User: The target is a DUF3577 domain-containing protein: MTNLTNNTVTKQFFDLHTTGIGYLNRIREVKVKNGKPYLSCTIAALRGNCQNAEYTYINCNVTGEKAKSLVEKCIEANKANKKILISFCVGDIYAETFTYSTGVKKGNVGINLKARLLKISSIKIDGELKYSDKIEHLENQSEPQHDEELSNVA

The starting nanobody, numbered sequentially, is: QVQLQESGGGSVQAGGSLTLSCAASGYTNNILEMGWFRQAPGKENEGVAAIDVIGGSTTYADSVKGRFTISRDNAKDTVYLRMNSLKPEDTAIYYCASYDGYDGETYEYDYWGQGTQVTVSS

In silico complex, binder last:
Amino acid sequence: MTNLTNNTVTKQFFDLHTTGIGYLNRIREVKVKNGKPYLSCTIAALRGNCQNAEYTYINCNVTGEKAKSLVEKCIEANKANKKILISFCVGDIYAETFTYSTGVKKGNVGINLKARLLKISSIKIDGELKYSDKIEHLENQSEPQHDEELSNVA
Amino acid sequence: QVQLQESGGGSVQAGGSLTLSCAASGYTNNILEMGWFRQAPGKENEGVAAIDVIGGSTTYADSVKGRFTISRDNAKDTVYLRMNSLKPEDTAIYYCASYDGYDGETYEYDYWGQGTQVTVSS
């Protein structure tokens, strides 16, 4: 431990961050042999023209503590086939390759993009705003018992 | 858990047309790709066509290019295979399959329908 921990970060991380809007899918707990399970998901990130959008799939480990709580709250909506649109920040995006084992693409090489889900700043479920970090900030300054004024789905 | 139900199979004369349907139900939001496979008597299962659920990109086996068209109804989680200029060698059980994402070394379809018979007579 260094004397700088009081006012500065003693260990720094690079800020290879990617932000965007995308659909949250494939929420799952991944078990590891030598550690605690971690929460994983896939983001279908929107790119290009809004009227002709394309998608980039990002397979994420959920690492932000607030992000983890928010993703866990989306599990039932995901299982109920609801469309979960998030504003996200992922870190440390990188590519892995894989080989298609069946189907018409068999033997071809595909790309798997991976990242760490650091933050979710908003959530819409079936078009209805359920979470916003601006609104949660205001609610946390109010009564100890809060209604989710922006969410009608619990 | 995705359930897949094929329909539209039957008998047709060579040169004819059929359209197969595959309706997906259950946890369909996680589906990234849907595809058609077929198995003729005494042969291995082979890929016929695939469609990416988002973006709509399509891929076909060489043996069916220009004759078969895969499409998707975005509102109904339903995929179609329009088969034109059918030949006796297209006779097979046709299976619908779905893939809900890669997270390993290989690409494998996760869910399968029970199949629908297509018979093309001379």

Advisor: All structures and binding effects described here are computed predictions, not laboratory measurements.

User: What do the binder mutations p.Gly55Gln and p.Asp100Thr do?

Advisor: Gly55 in CDR2 has no steady contact, while Asp100 in CDR3 holds target Arg26 by a salt bridge and a backbone hydrogen bond. The design is predicted to bind better and becomes the parent sequence. Thr100 keeps only the hydrogen bond, Gln55 grazes target Tyr55, and binder Leu32 now rests against target Arg26. Other salt bridges also disappear, so the contacts do not readily explain the gain.

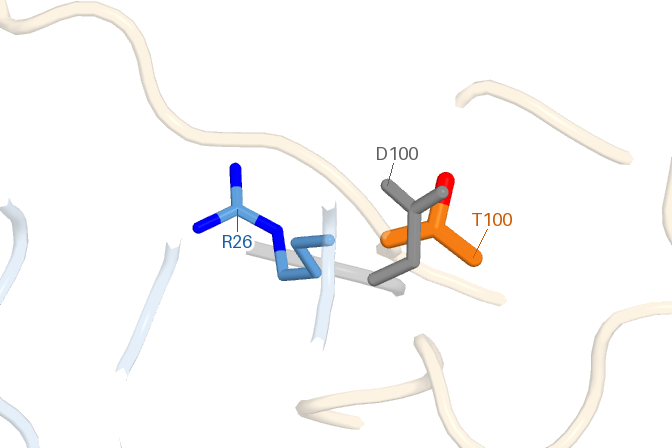
The p.Asp100Thr site beside target Arg26, with the old side chain gray, the new one orange and the target blue. In every panel, a dashed line is a polar contact in that particular model; the text counts only contacts that most of the models share.

User: What about p.Asn30Asp, p.Glu33Ile, p.Gly101Ser and p.Tyr107Val?

Advisor: In CDR1, Asn30 hydrogen-bonds to target Arg26 and Asn78, and Glu33 pairs with target Lys105. In CDR3, Gly101 brushes target Arg26, and Tyr107 contacts target Phe98, Tyr100 and Ser101. This design ranks lower and is dropped. No reliable pose emerges, though losing the Glu33 salt bridge may contribute.

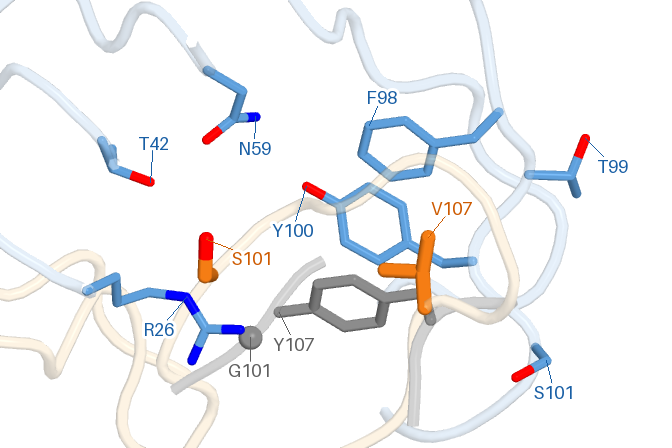
The p.Tyr107Val and p.Gly101Ser sites, with target Arg26, Phe98 and Tyr100.

User: And p.Tyr27Arg with p.Tyr102Arg?

Advisor: Tyr27 in CDR1 lies against target Lys79, and Tyr102 in CDR3 against target Phe98 and Asn112. Predicted binding is about unchanged, so the parent sequence stays. Arg27 keeps its neighbour and adds hydrogen bonds to target Ile27 and Asn78, while Arg102 loses steady contact. The effects may cancel.

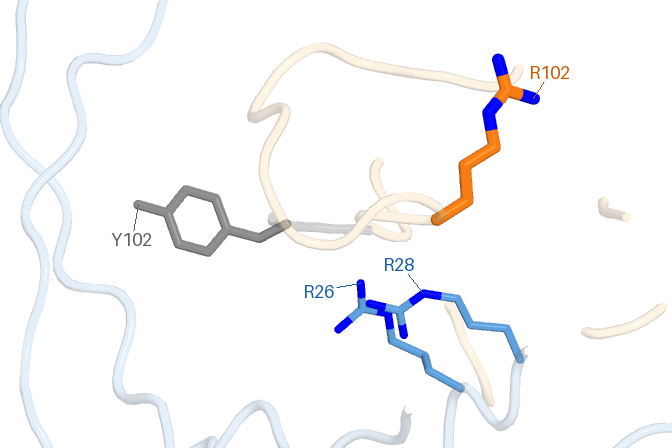
The p.Tyr102Arg site near target Arg26 and Arg28, with the old binder overlaid on the new pose.

User: How do p.Tyr27Trp, p.Asn29Phe, p.Glu33Gln and p.Tyr102Phe fare?

Advisor: Asn29 in CDR1 hydrogen-bonds to target Asn81 and Lys82; the other three touch target Lys79, Lys105, Phe98 and Asn112. The design is expected to be a much weaker binder and is discarded. Its placement is uncertain, but phenylalanine cannot reproduce asparagine's side-chain hydrogen bonds, and glutamine cannot form a salt bridge, so both are suspects.

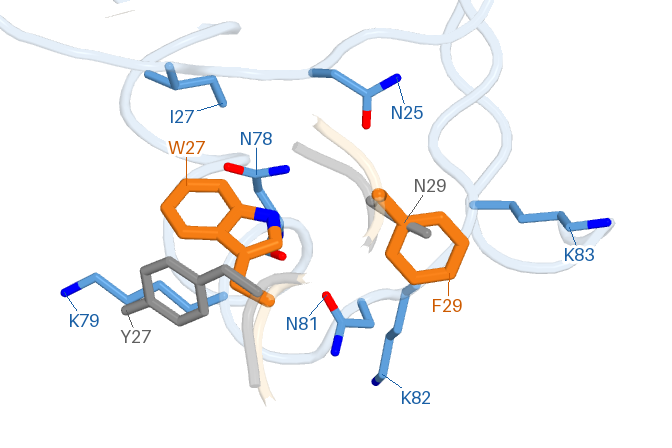
The p.Asn29Phe and p.Tyr27Trp mutations overlaid on the earlier pose, near target Lys79, Asn81 and Lys82.

User: What does p.Tyr27Phe do alone?

Advisor: Tyr27 leans on Lys79 in a target helix. The modelled interaction gets weaker, so tyrosine stays. Phe27 makes the same contact, leaving the loss unexplained, although a preference for a polar tip would also fit the arginine design.

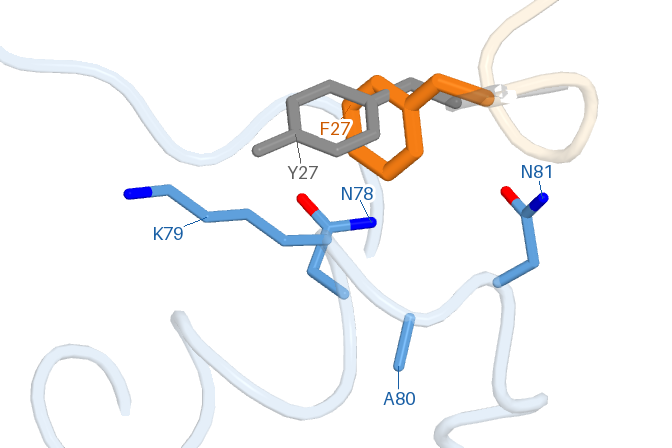
The p.Tyr27Phe site beside target Asn78, Lys79 and Asn81.

User: What about p.Gly26Asp and p.Gly101Pro?

Advisor: The backbone of Gly26 in CDR1 bonds to target Asn81, and Gly101 skims target Arg26. The pair is predicted to impair binding greatly and is not kept. There is no dependable pose; perhaps one or both loops need backbone shapes that glycine allows.

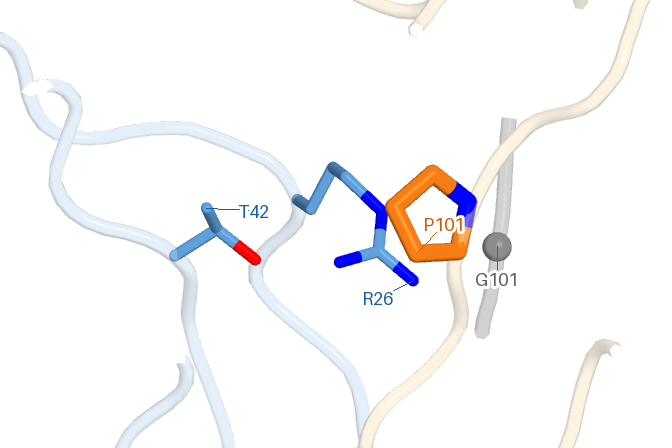
The p.Gly101Pro mutation overlaid on the earlier pose, near target Arg26 and Thr42.

User: And p.Ile54Arg with p.Ser57Arg?

Advisor: In CDR2, Ile54 sits against target Tyr55 and Tyr57, while Ser57 has no steady partner. This design ranks far higher and becomes the parent sequence. Arg54 keeps both tyrosines, reaches target Tyr23 and Ala44, and hydrogen-bonds to target Asn25. Its length and flat guanidinium group plausibly suit this aromatic surface. Arg57 approaches the like-charged target Arg47, which looks less helpful, but neither mutation is tested alone.

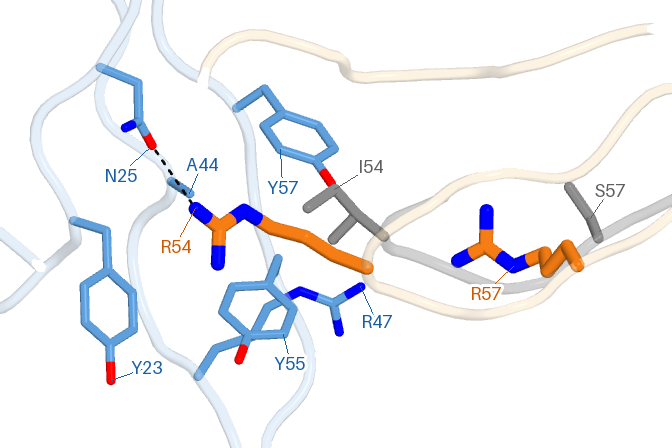
The p.Ile54Arg and p.Ser57Arg sites, with target Tyr23, Asn25, Arg47, Tyr55 and Tyr57.

User: What follows from p.Asn30Asp, p.Asp52Glu, p.Asp103Glu and p.Tyr107Val?

Advisor: Asp52 in CDR2 grazes target Tyr57, and Asp103 in CDR3 pairs with target Arg26 and Arg28; Asn30 and Tyr107 have their earlier partners. The modelled interaction gets stronger, and all four carry forward. Glu52 forms a salt bridge with target Lys105, probably through its extra reach. Val107 touches target Phe98 and makes backbone bonds with target Thr99 and Ser101, while Asp30 and Glu103 preserve existing contacts. Asp30 and Val107 also appear in an earlier, lower-ranked design, so a group's outcome is no verdict on each member.

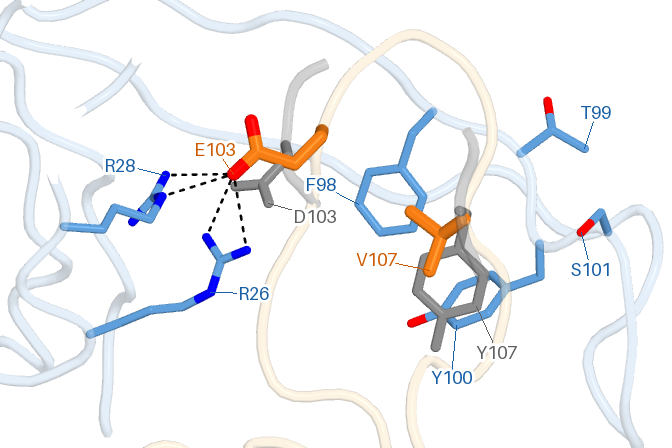
The p.Tyr107Val and p.Asp103Glu sites, with target Arg26, Arg28, Phe98, Thr99 and Ser101.

User: How about p.Thr28Ser, p.Tyr102Phe, p.Glu103Leu and p.Tyr109Trp?

Advisor: Thr28 in CDR1 bonds to target Asn81. In CDR3, Tyr102 meets target Phe98, Glu103 bridges target Arg26 and Arg28, and Tyr109 brushes target Thr102. The design is predicted to bind worse and is dropped. Ser28 keeps its bonds, Phe102 shifts to target Asn112, and Trp109 stays peripheral. Leu103 loses both salt bridges, the likeliest cost.

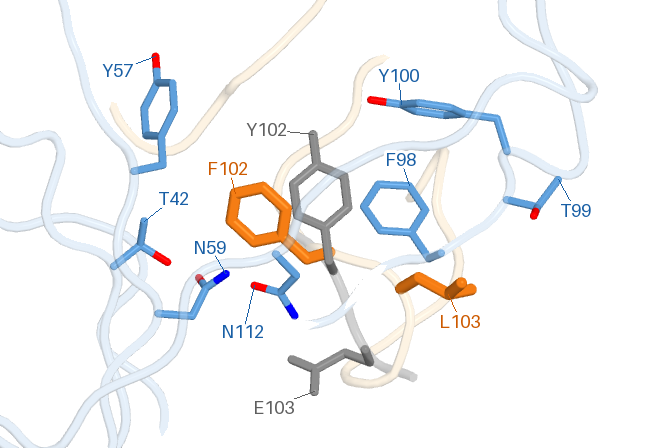
The p.Tyr102Phe and p.Glu103Leu sites, with target Tyr57, Phe98 and Asn112.

User: And p.Tyr27Phe with p.Thr59Ile?

Advisor: Tyr27 touches target Lys79, and Thr59 in CDR2 touches target Val104 and Lys105. The pair ranks lower, leaving the parent sequence in place. Both replacements keep those contacts. Since Phe27 alone is predicted to be unfavorable, Ile59 need not be responsible.

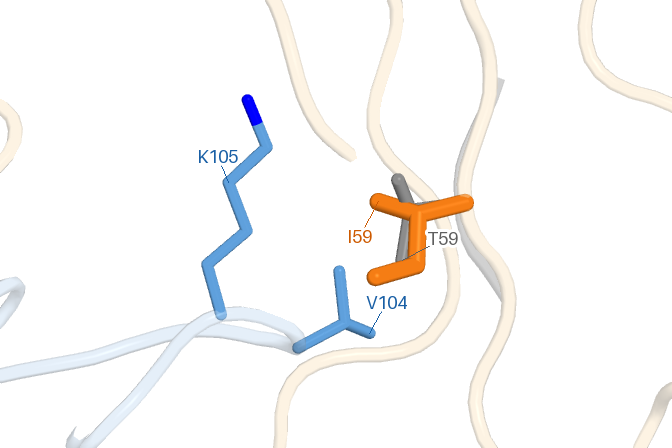
The p.Thr59Ile site beside target Val104 and Lys105.

User: What do p.Tyr27Phe, p.Leu32Val, p.Ala50Tyr and p.Arg57Asn do?

Advisor: Tyr27 meets target Lys79, Leu32 in CDR1 meets target Tyr57, Ala50 in CDR2 skims target Val104, and Arg57 has no steady partner. The modelled interaction gets much weaker, and none is kept. Phe27 and Asn57 leave their contacts unchanged, the shorter Val32 nearly loses its partner, and Tyr50 presses against target Gly103 and Val104. Binder Arg54 also loses its bond to target Asn25, suggesting that the altered packing shifts CDR2.

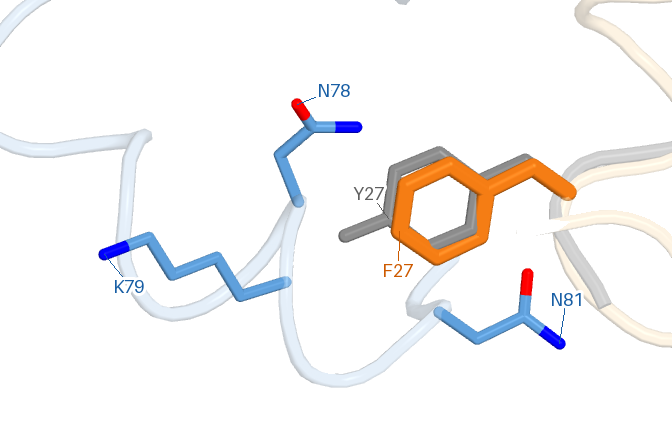
The p.Tyr27Phe site near target Lys79 and Asn81, with the old binder overlaid on the new pose.

User: What about p.Arg54Ile and p.Gly101Glu?

Advisor: Arg54 spans target Tyr23, Asn25, Ala44, Tyr55 and Tyr57, while Gly101 grazes target Arg26. This design ranks far lower and is set aside. Ile54 retains only target Tyr57. Glu101 pairs with target Arg28, but binder Glu103 loses target Arg26. The shrunken contact at position 54 probably matters, though replacing the glycine may too.

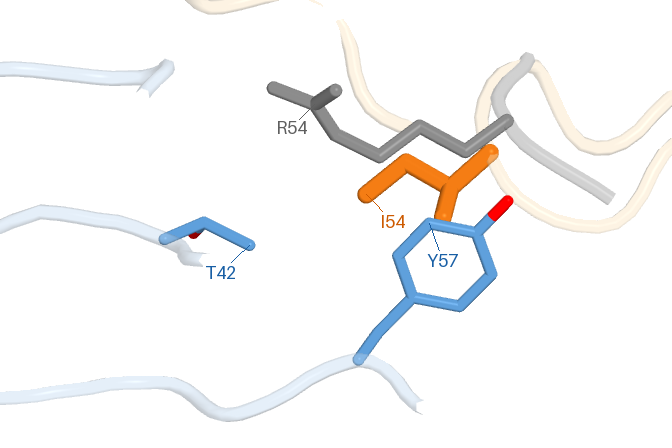
The p.Arg54Ile site near target Thr42 and Tyr57, with the old binder overlaid on the new pose.

User: And p.Arg57Leu with p.Glu103Val?

Advisor: Arg57 lacks a steady contact, whereas Glu103 pairs with target Arg26 and Arg28. The design is predicted to bind much worse, so the parent sequence stands. Leu57 finds no partner and Val103 hardly reaches the arginines, again suggesting that they favor an acid.

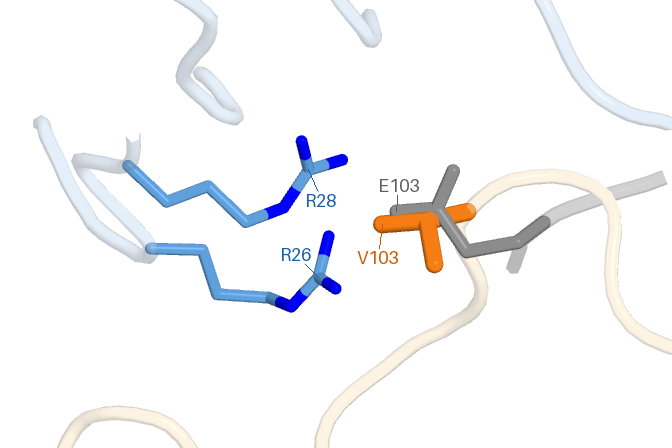
The p.Glu103Val site beside target Arg26 and Arg28.

User: What does p.Tyr99Ile do?

Advisor: Tyr99 in CDR3 rests on target Tyr100. The mutation is predicted to improve binding and joins the parent sequence. Ile99 keeps that contact, and binder Glu33 now also lies against the ring while retaining its salt bridge to target Lys105. The smaller side chain may let its neighbours settle closer.

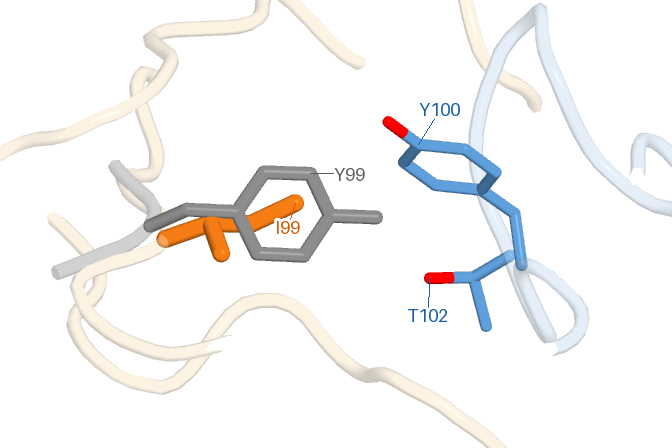
The p.Tyr99Ile site beside target Tyr100 and Thr102.

User: How do p.Glu33Tyr, p.Gln55Asn, p.Thr100Ala and p.Tyr102Ile fare?

Advisor: Glu33 engages target Tyr100 and Lys105, Gln55 target Glu54, Thr100 target Arg26, and Tyr102 target Phe98 and Asn112. A much weaker binder is expected, and the design is dropped. Asn55 moves to target Tyr55, Ala100 keeps its backbone bond, and Ile102 keeps its packing but loses a hydrogen bond. Tyr33 still bonds to target Tyr100, but neither it nor binder Glu52 pairs with target Lys105, a plausible cause.

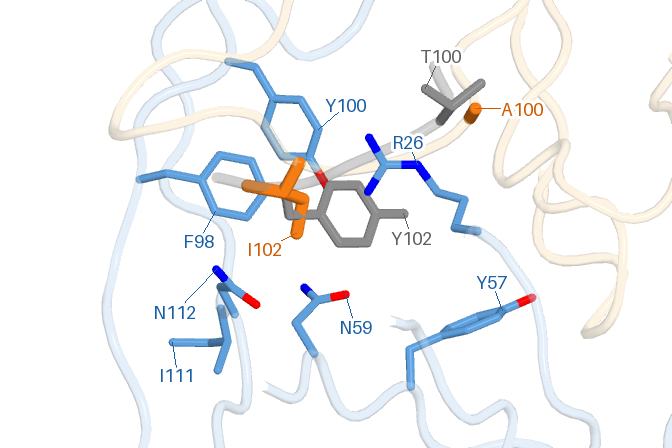
The p.Tyr102Ile and p.Thr100Ala sites, with target Arg26, Phe98 and Asn112.

User: And p.Ile99Leu with p.Gly104Ser?

Advisor: In CDR3, Ile99 touches target Tyr100, and Gly104 skims target Thr97 and Phe98. The design ranks about level, so the parent sequence stays. Leu99 keeps the contact and Ser104 only brushes target Phe98, suggesting that both are tolerated.

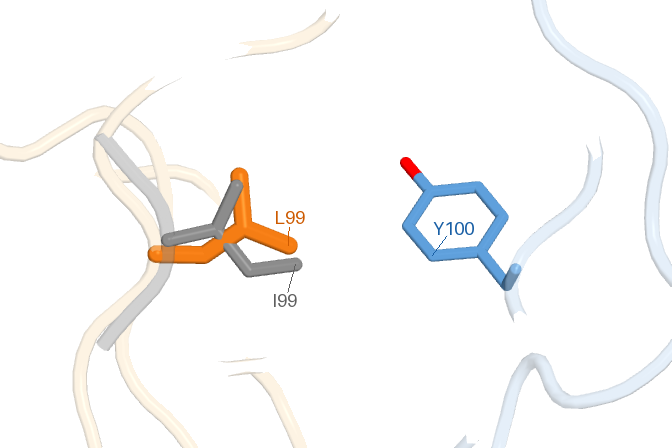
The p.Ile99Leu site beside target Tyr100.

User: Which design is best overall, and what does this target want?

Advisor: The best is the parent sequence completed by p.Tyr99Ile, predicted with a confident interface to bind far better than the start: QVQLQESGGGSVQAGGSLTLSCAASGYTNDILEMGWFRQAPGKENEGVAAIEVRQGRTTYADSVKGRFTISRDNAKDTVYLRMNSLKPEDTAIYYCASITGYEGETVEYDYWGQGTQVTVSS

It carries p.Asn30Asp, p.Asp52Glu, p.Ile54Arg, p.Gly55Gln, p.Ser57Arg, p.Tyr99Ile, p.Asp100Thr, p.Asp103Glu and p.Tyr107Val.

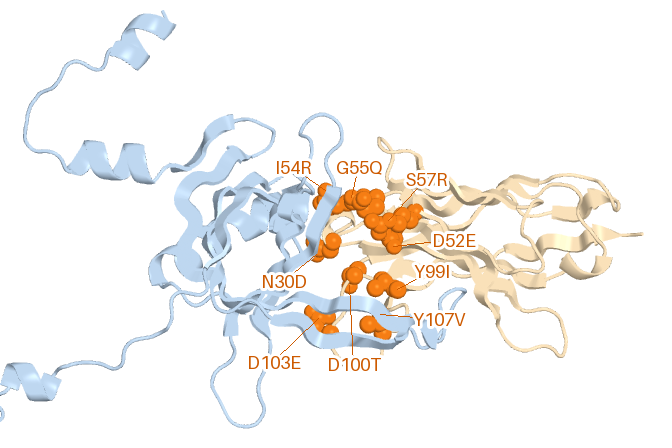
The final complex, with the target pale blue, the binder pale orange and mutated side chains as orange spheres.

The predictions favor acids at binder positions 33 and 52 facing target Lys105, and at 103 facing target Arg26 and Arg28. They favor arginine at 54 across the target's tyrosine patch, an aliphatic residue at 99 against target Tyr100, and backbone pairing around Val107 with target Thr99 and Ser101. In CDR1, they favor keeping Tyr27 and the hydrogen bonds from Gly26, Thr28 and Asn29 to target Asn81.

They disfavor phenylalanine at binder position 27. Less certainly, because these mutations come in groups, they disfavor removing the acids at 33 or 103, shortening Arg54, or replacing Gly26 or Gly101.